# Minibinder against YhcV: what each substitution does at the interface

The target is the CBS domain-containing protein YhcV from Nitrospira, and the binder is a 93-residue minibinder.

Target sequence: MPHVKDVMTPQAEVVSPDATAEDAAVTMKALDIGVLPVCDEEGLVGILTDRDLVVRVLAERRDPKAVRVGEAMTPNIVYCFEDDDISRAAQLLADHQIRRLPVLSRERSLVGIVSLGDLAVHDESGRMTGEVLEDISQPSRPRRAA

Starting binder sequence: DEFRRLREATDRLREVLRQIQNALYVRPAPDEELRRLIRRARRELRAFEEVFRRLLRAEGLSPEEQADLEEARFQLEAFRRAIAILERARAAR

Here is the predicted structure of the unmutated complex.
């Protein structure tokens, strides 16, 4: 069974909790990504998505220059460890209805991000990733992972 | 062609921006390395700007090409702002 570190993207795109929501949106646009792990000097403290910016900032008519990433992010993060089996990562994606998962070292440092697509490359039958995609496509899934 | 050059400049600039973010937040690097990476990002931004400027002067662009150029305009603004964000973050540490 491959480990998460064998399939993940080892250079994670990140943002500071002290950055503004506008700066995070600019970073997402510049890098063509919809998810940013939020890190401070101690490590991973949350995750911010483009959906969070739409729902928690834009929809609430908040000023994106004033709202901090730390306010808009999900601080109760879902993650896996780099030495977990890819099946564990797949289960976490399904359970929390998310498409990307921050990956930590055992020292709790951010070391990468694993996606459903990363898992699919190493899923010979397509059954594991097919089941995840079906679960997260359900109309009634939560607004965000907790 | 010029749109291919724009895509290539985009890819190079995104790669440098990712390296700077990694050097700030994931595997912190010495300030000298961050400054070198930011200088490289600025060089790649200038390369993008040169291609973009030539496309702005072009005539006879198809509707699809005009849409691509409008997207490039948004991308240019995002790149300028992203470099400024990363420079501020470097300076603050």
């Amino acid at each position: 069974m491959p480990h998460v570190k064998d399939v993940m993207t080892p250079q994670a795109e990140v943002v500071s909790p002290d950055a503004t929501a506008e700066d995070a949106a600019v970073t997402m646009k510049a890098l063509d990504i919809g998810v940013l792990p939020v890190c401070d000097e101690e490590g991973l403290v949350g995750i911010l998505t483009d959906r969070d910016l739409v729902v928690r900032v834009l929809a609430e008519r908040r000023d994106p220059k004033a709202v901090r990433v730390g306010e808009a992010m999900t601080p109760n993060i879902v993650y896996c460890f780099e030495d977990d089996d890819i099946s564990r990562a797949a289960q976490l994606l399904a359970d929390h209805q998310i498409r990307r998962l921050p990956v930590l070292s055992r020292e709790r440092s951010l070391v990468g991000i694993v996606s459903l697509g990363d898992l699919a490359v190493h899923d010979e039958s397509g059954r594991m990733t097919g089941e995840v995609l079906e679960d997260i496509s359900q109309p009634s899934r939560p607004r965000r992972a907790a | 062609d010029e749109f291919r050059r724009l895509r290539e400049a985009t890819d190079r600039l995104r790669e440098v921006l990712r390296q700077i973010q990694n050097a700030l937040y994931v595997r912190p690097a010495p300030d000298e390395e961050l400054r070198r990476l930011i200088r490289r990002a600025r060089r790649e931004l200038r390369a993008f700007e040169e291609v973009f400027r030539r496309l702005l002067r072009a005539e006879g662009l198809s509707p699809e090409e005009q849409a691509d150029l409008e997207e490039a305009r948004f991308q240019l603004e995002a790149f300028r702002r992203a470099i400024a964000i990363l420079e501020r973050a470097r300076a603050a540490r």

Structures and outcomes alike are computed here, model predictions that no experiment has tested.

## Helix 1 and helix 3 against V14 and A30

A change is made to the binder: Y25M with Q75N. The predicted outcome for binding is a steep decline, and the starting design stays the running best. In that design, Y25 on helix 1 lies against the target's V14, while Q75 on helix 3 hydrogen-bonds to the backbone of the target's A30. With both substitutions in, the model no longer settles on a way of docking, so there are no new contacts to read. Asparagine is shorter than glutamine, so N75 may simply fall short of that backbone, but the pair can't be separated.

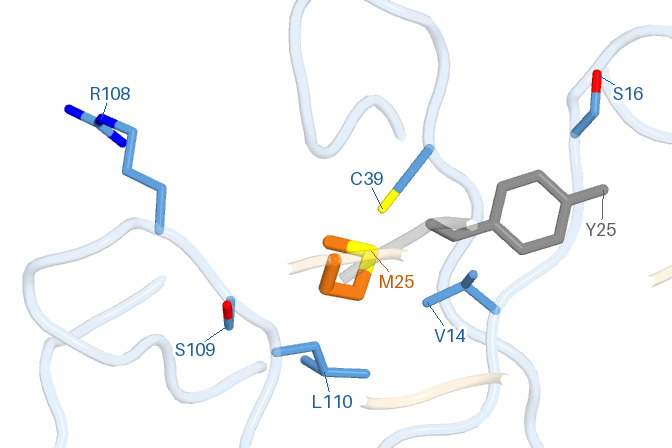
Y25M near the target's V14, S16 and L110, with the old side chain in gray, the new one in orange and the target's residues in blue. Only one of the repeated predictions is pictured each time, with dashes for its possible hydrogen bonds; a bond that most other predictions lack is treated as absent in the text.

E15V plus R81K may render the binder, relative to the running best, far less potent at binding the target, according to the model. E15, on helix 1, only grazes the target's Q11. R81, on helix 3, forms a salt bridge with the target's E22 and rests on its V26. The mutant has no reliable docked arrangement. Lysine keeps the positive charge, so loss of charge can't be the explanation at 81, and the contacts don't offer another one.

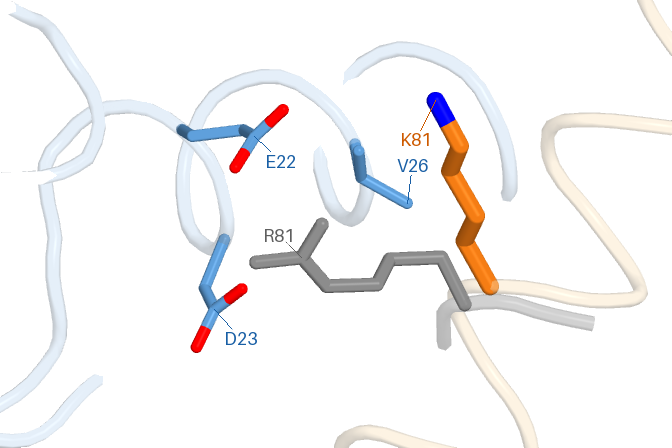
R81K beside the target's E22, D23 and V26.

## The A78 and I85 face of helix 3

When you put A78R and I85A into the binder, predicted affinity for the target falls a long way. A78 sits snugly on the target's K29 and A30, and I85 covers its D23 and V26. The model can't place this mutant with confidence. A plausible reason is that a long, positively charged arginine is a poor swap for a tiny alanine right beside a lysine. I85A also strips away greasy bulk, so the blame may be shared.

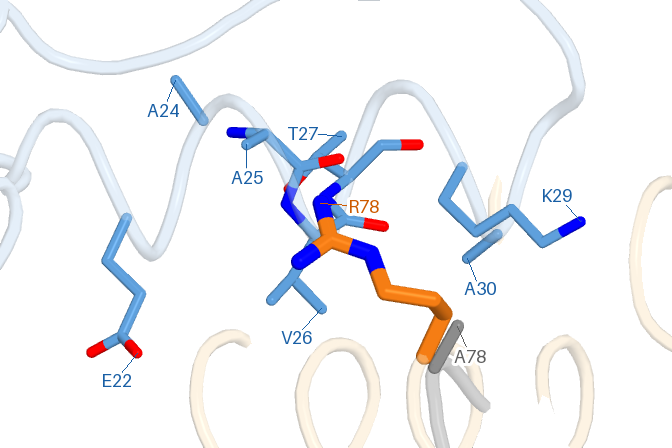
A78R laid onto the earlier design's pose, near the target's K29 and A30.

A change is made to the binder: V26L and I85Y. The outcome for binding is a decline, again predicted to be large. The binder's V26, on helix 1, touches the target's V14. I85 has the same job as before, against the target's D23 and V26. Neither new side chain gets a trustworthy position. Both are larger than what they replace, so crowding is a reasonable guess, though nothing here says which one matters more.

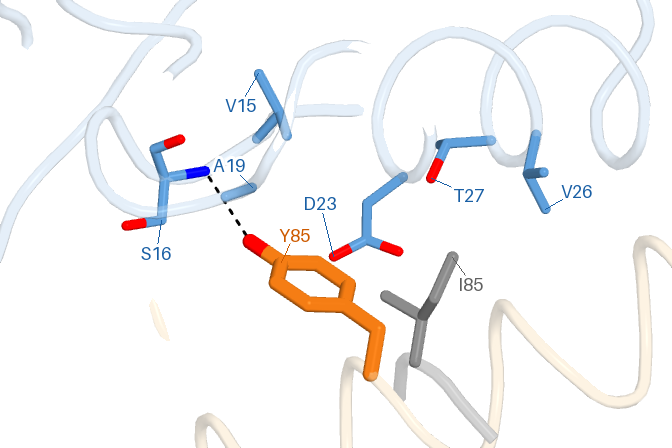
I85Y near the target's D23, V26 and T27.

## Y25 on helix 1 and the middle of helix 3

Y25W together with F79L may render the binder, relative to the running best, much less potent at binding the target; that is the model's estimate. Y25 still has the target's V14 to lean on, and F79 on helix 3 lies flat-out against A30 of the target. The prediction for the mutant gives no dependable pose. Tryptophan stays aromatic but is bigger than tyrosine, while leucine gives up the ring at 79, so either a size problem or a lost ring could be at work.

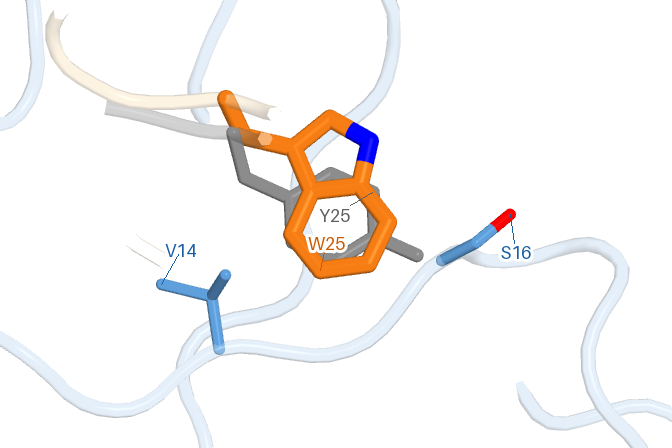
Y25W laid onto the earlier design's pose, near the target's V14 and S16.

When you put F74L and A82G into the binder, affinity for the target falls, and the modelled drop is large. Both positions are on helix 3 and both are marginal: F74 just reaches the target's K29, and A82 just reaches V26 and A30. No convincing complex comes back. With so little contact to lose, the interface itself doesn't explain the result. Glycine does tend to loosen helices, which may be part of it.

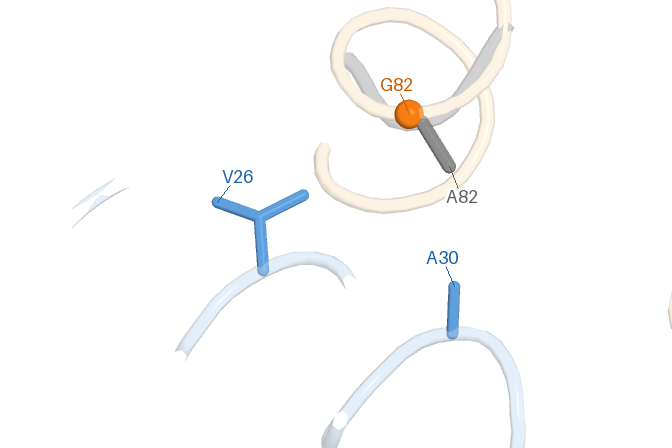
A82G laid onto the earlier design's pose, near the target's V26 and A30.

A change is made to the binder: R18P and Y25F. The predicted outcome for binding is a sharp decline. R18, on helix 1, pairs its charge with the target's E13 and also packs there; Y25 is on the target's V14. The docking falls apart in the model. Proline in the middle of a helix usually disrupts it, and that probably weighs heavily here. Y25F removes only a hydroxyl, and its own share can't be read from this pair.

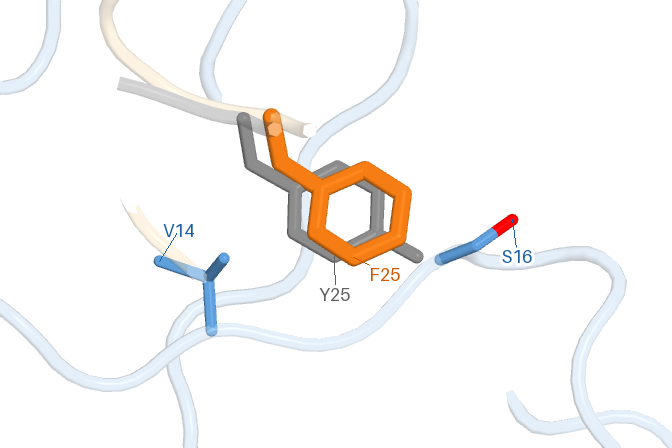
Y25F laid onto the earlier design's pose, near the target's V14 and S16.

## The loop after helix 1 and the end of helix 3

P28R plus F74E may render the binder, relative to the running best, more potent at binding the target, by the model's reckoning. This mutant becomes the running best. P28, in the loop after helix 1, had no steady contact; R28 hydrogen-bonds to the backbone of the target's D40 and packs on E41. E74 forms a salt bridge with the target's K29, although the binder's E71 loses its own bridge to that same lysine. Y25 also picks up the target's S16. Placing charges opposite their opposites likely helps, but the two substitutions share the credit.

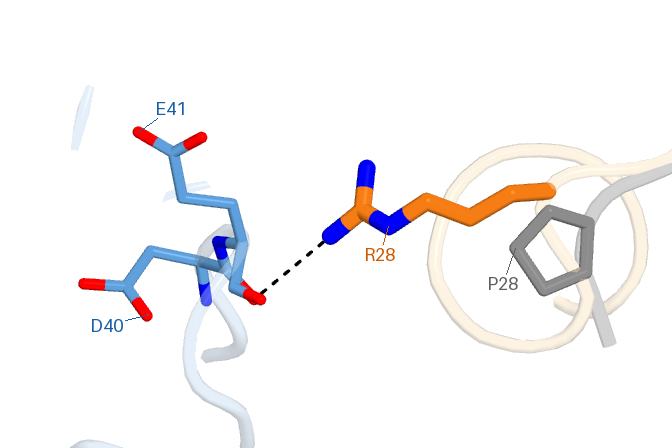
P28R near the target's D40 and E41.

When you put Y25F and R88N into this new running best, predicted affinity for the target falls badly. Y25 now packs on both V14 and S16 of the target, and R88, near the end of helix 3, has a salt bridge with the target's D23. The mutant gets no believable pose. Asparagine is uncharged, so it can't replace that salt bridge, which may account for some of the loss. Phenylalanine at 25 has again arrived with a partner, so the hydroxyl's importance remains a suspicion.

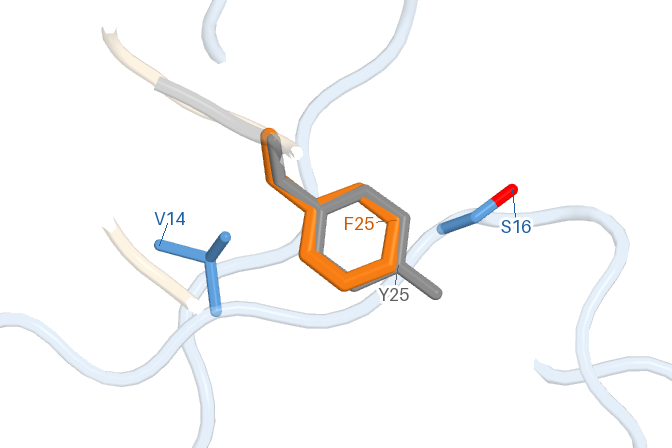
Y25F near the target's V14 and S16.

## The two glutamines, Q21 and Q75

A change is made to the binder: Q75E and F79I. The outcome for binding is a decline, a large one in the prediction. This time there is a pose to inspect. Q75 gives up its hydrogen bond to the backbone of the target's A30, and E75 finds nothing steady instead. I79 only brushes A30, where F79 packed properly, and the binder's N22 comes away from the target's Q11. Swapping a neutral amide for a negative charge seems to cost the hydrogen bond, and the smaller, ring-free isoleucine seems to cover A30 less well.

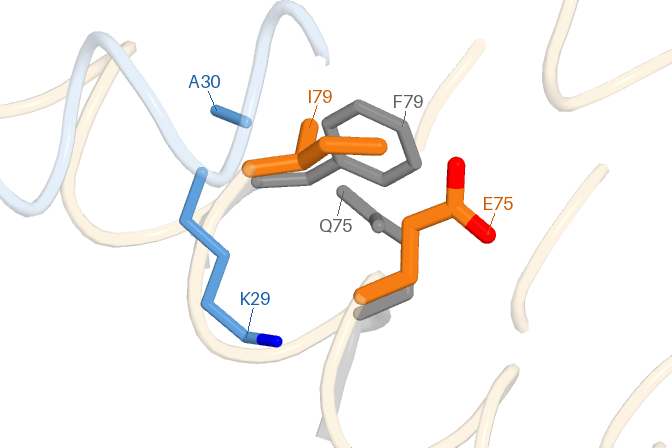
F79I and Q75E near the target's K29 and A30.

Q21Y with Q75E may render the binder, relative to the running best, far less potent at binding the target, as modelled. Q21 on helix 1 does for V14 what Q75 does for A30: it hydrogen-bonds to the target's backbone, and it packs on V14 as well. The model finds no firm arrangement for the double mutant. Tyrosine is much bulkier than glutamine and probably doesn't fit the same spot, while E75 repeats a change that has already lost its contact once.

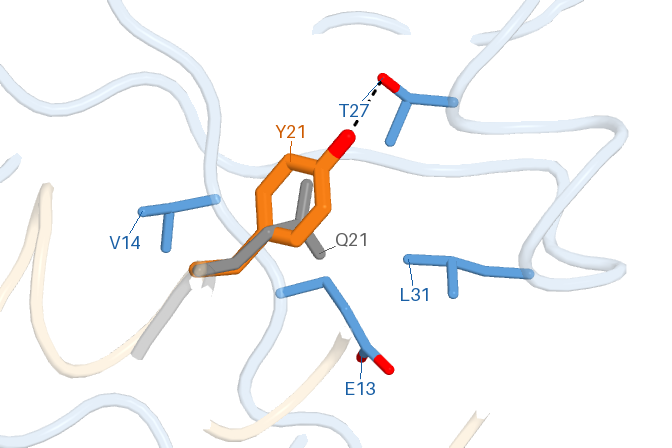
Q21Y near the target's E13, V14, T27 and L31.

When you put Q21Y and R81A into the binder, affinity for the target falls, again by a wide margin in the prediction. Q21 has its backbone hydrogen bond to lose, and R81 has both its salt bridge with the target's E22 and its packing on V26. The pose is lost here too. Tyrosine's bulk at 21 remains a fair suspect, now with a different partner, but alanine also removes most of the side chain at 81.

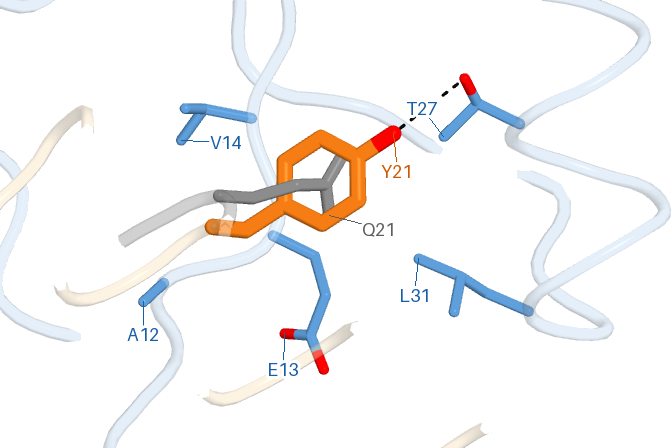
Q21Y near the target's A12, E13, V14, T27 and L31.

## Helix 1 over Q11, with helix 3 alongside

A change is made to the binder: N22D and I85K. The predicted outcome for binding is a heavy decline. N22 packs on the target's Q11, and I85 covers D23 and V26. The model offers no pose it can stand behind. Lysine could in principle like D23, but it puts a charge where a greasy side chain was resting on V26, and that may be the larger effect.

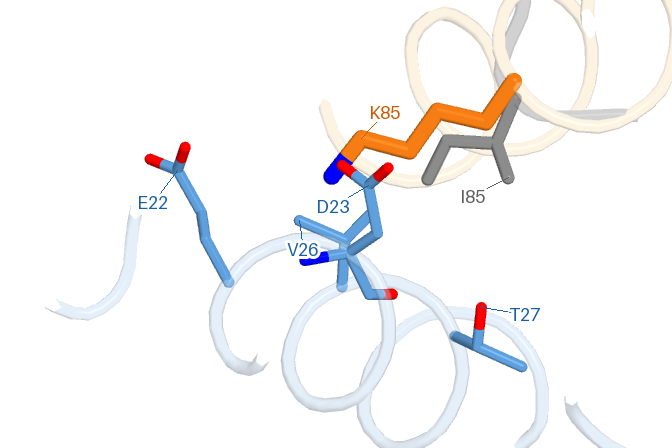
I85K laid onto the earlier design's pose, near the target's E22, D23, V26 and T27.

N22F together with R81Q may render the binder, relative to the running best, more potent at binding the target, the model suggests, so this mutant takes over as the running best. F22 spreads from the target's Q11 onto A12 and L110 as well. Q81 keeps the packing on V26 but drops the salt bridge with E22, and the binder's E74 loses its bridge to K29. A large aromatic ring over a partly greasy patch plausibly outweighs those lost charge pairs, though the two substitutions weren't tried apart.

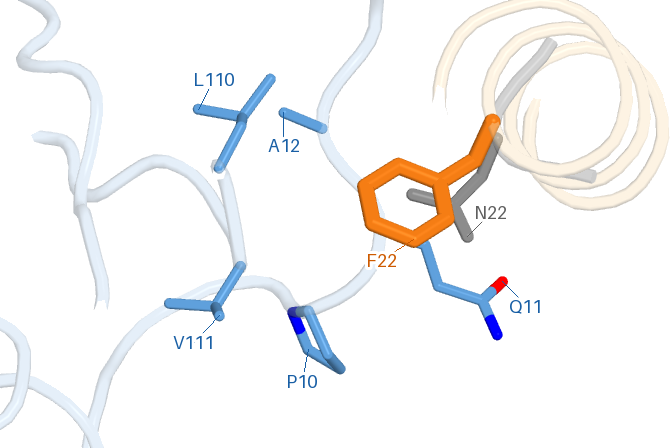
N22F near the target's P10, Q11, A12, L110 and V111.

When you put R18I and E74Q into the binder, predicted affinity for the target rises, and the running best changes again. R18 had been busy: packing on the target's T9, Q11, A12 and E13, a salt bridge with E13, and a hydrogen bond to the backbone of Q11. I18 gives up the polar contacts and T9, keeps Q11, A12 and E13, and adds L31. Q74 just grazes K29, as E74 did. The binder's V26 also gains the target's L110. Isoleucine's greasy side chain probably suits the neighborhood of A12 and L31.

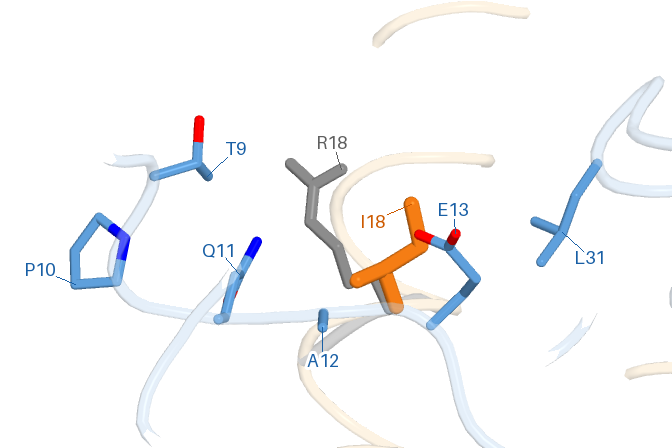
R18I near the target's Q11, A12, E13 and L31.

## Tight spots on both helices

A change is made to the binder: Q74P and A78H. The outcome for binding is a decline, predicted to be severe. Q74 has only its faint touch on the target's K29, while A78 sits close on K29 and A30. The mutant can't be docked with any certainty. Proline within helix 3 is likely to disturb the helix, and histidine is far larger than the alanine it replaces, so there are two good suspects and no way to choose.

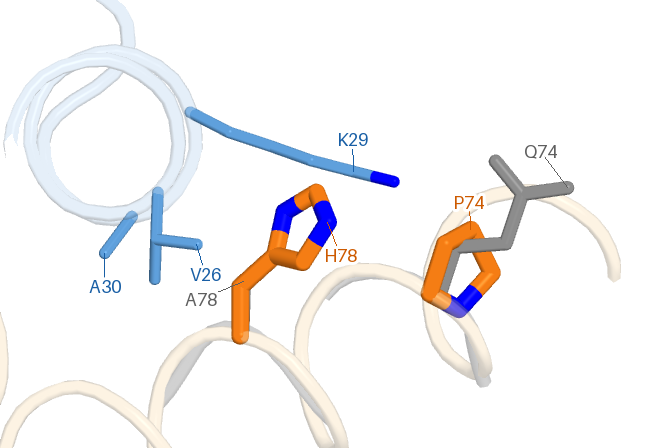
A78H and Q74P laid onto the earlier design's pose, near the target's V26, K29 and A30.

L17I plus A82F may render the binder, relative to the running best, much less potent at binding the target, in the model's view. L17, on helix 1, packs on the target's L31; A82 lightly touches V26 and A30. Nothing stable emerges from the prediction. Isoleucine is as greasy as leucine, only shaped differently, so the big ring forced in at 82 looks the likelier problem, but that is an inference.

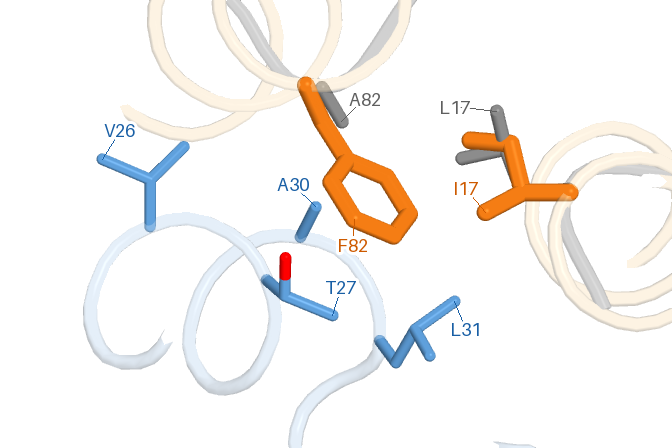
A82F and L17I laid onto the earlier design's pose, near the target's V26, A30 and L31.

## Back to the loop at R28

When you put R28Y and Q74K into the binder, affinity for the target falls, with a large predicted loss. R28 holds the backbone of the target's D40 and packs on E41, and Q74 grazes K29. The model loses its grip on the complex. Tyrosine lacks the positive charge that suits E41, and K74 brings a second positive charge up to K29, so both changes run against the local charges.

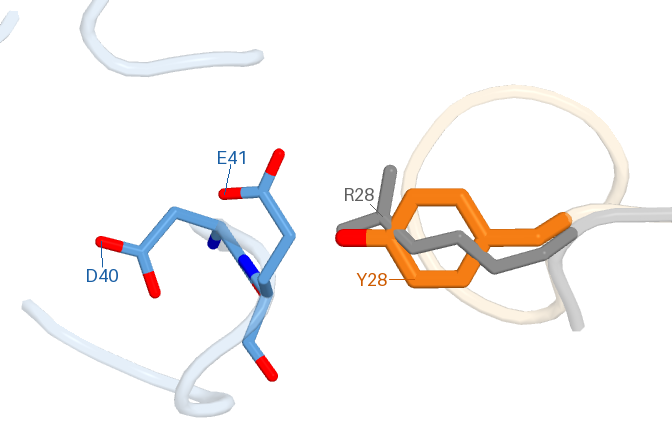
R28Y laid onto the earlier design's pose, near the target's D40 and E41.

The running best after R18I and E74Q is therefore the overall best. It differs from the start by R18I, N22F, P28R, F74Q and R81Q, and it is predicted to be far better than the start, with a confidently modelled interface.

Final binder sequence: DEFRRLREATDRLREVLIQIQFALYVRRAPDEELRRLIRRARRELRAFEEVFRRLLRAEGLSPEEQADLEEARQQLEAFRQAIAILERARAAR

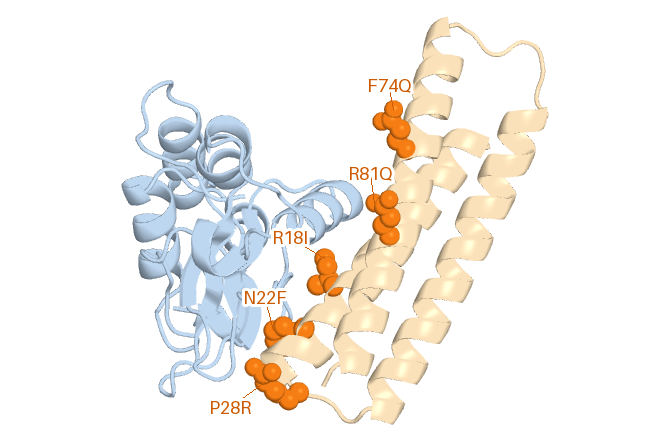
The whole final complex, with the target in pale blue, the binder in pale orange and the side chains that differ from the start as orange spheres.

## What this target wants from a binder

The predictions favor greasy side chains on helix 1 facing the target's Q11, A12, L31 and L110. I18 and F22 do that work in the final design, next to L17 on L31 and V26 on V14 and L110. Both gains came in pairs, so their exact shares are open. Proline at 18 and aspartate at 22 went with large predicted losses.

Keep Y25. Methionine, tryptophan and phenylalanine all fared far worse there, always with a partner change, so tyrosine is the safe choice rather than a proven need. Keep glutamine at 21 and 75 too, where it reaches the target's backbone at V14 and A30. Tyrosine at 21, and asparagine or glutamate at 75, never came out well.

On helix 3, keep A78 and A82 small, F79 aromatic and I85 greasy and mid-sized; every departure tried at these positions belonged to a mutant with a large predicted loss. R88 is best left to pair with D23. Position 81 is less clear: glutamine appears in an improved mutant, while lysine and alanine appear in failed ones. Position 74 tolerates glutamate or glutamine, but proline and lysine look risky.

In the loop, arginine at 28 suits the acidic stretch at D40 and E41. Overall, avoid bulk where the helices sit close, avoid proline inside them, and avoid trading a greasy contact for a charge.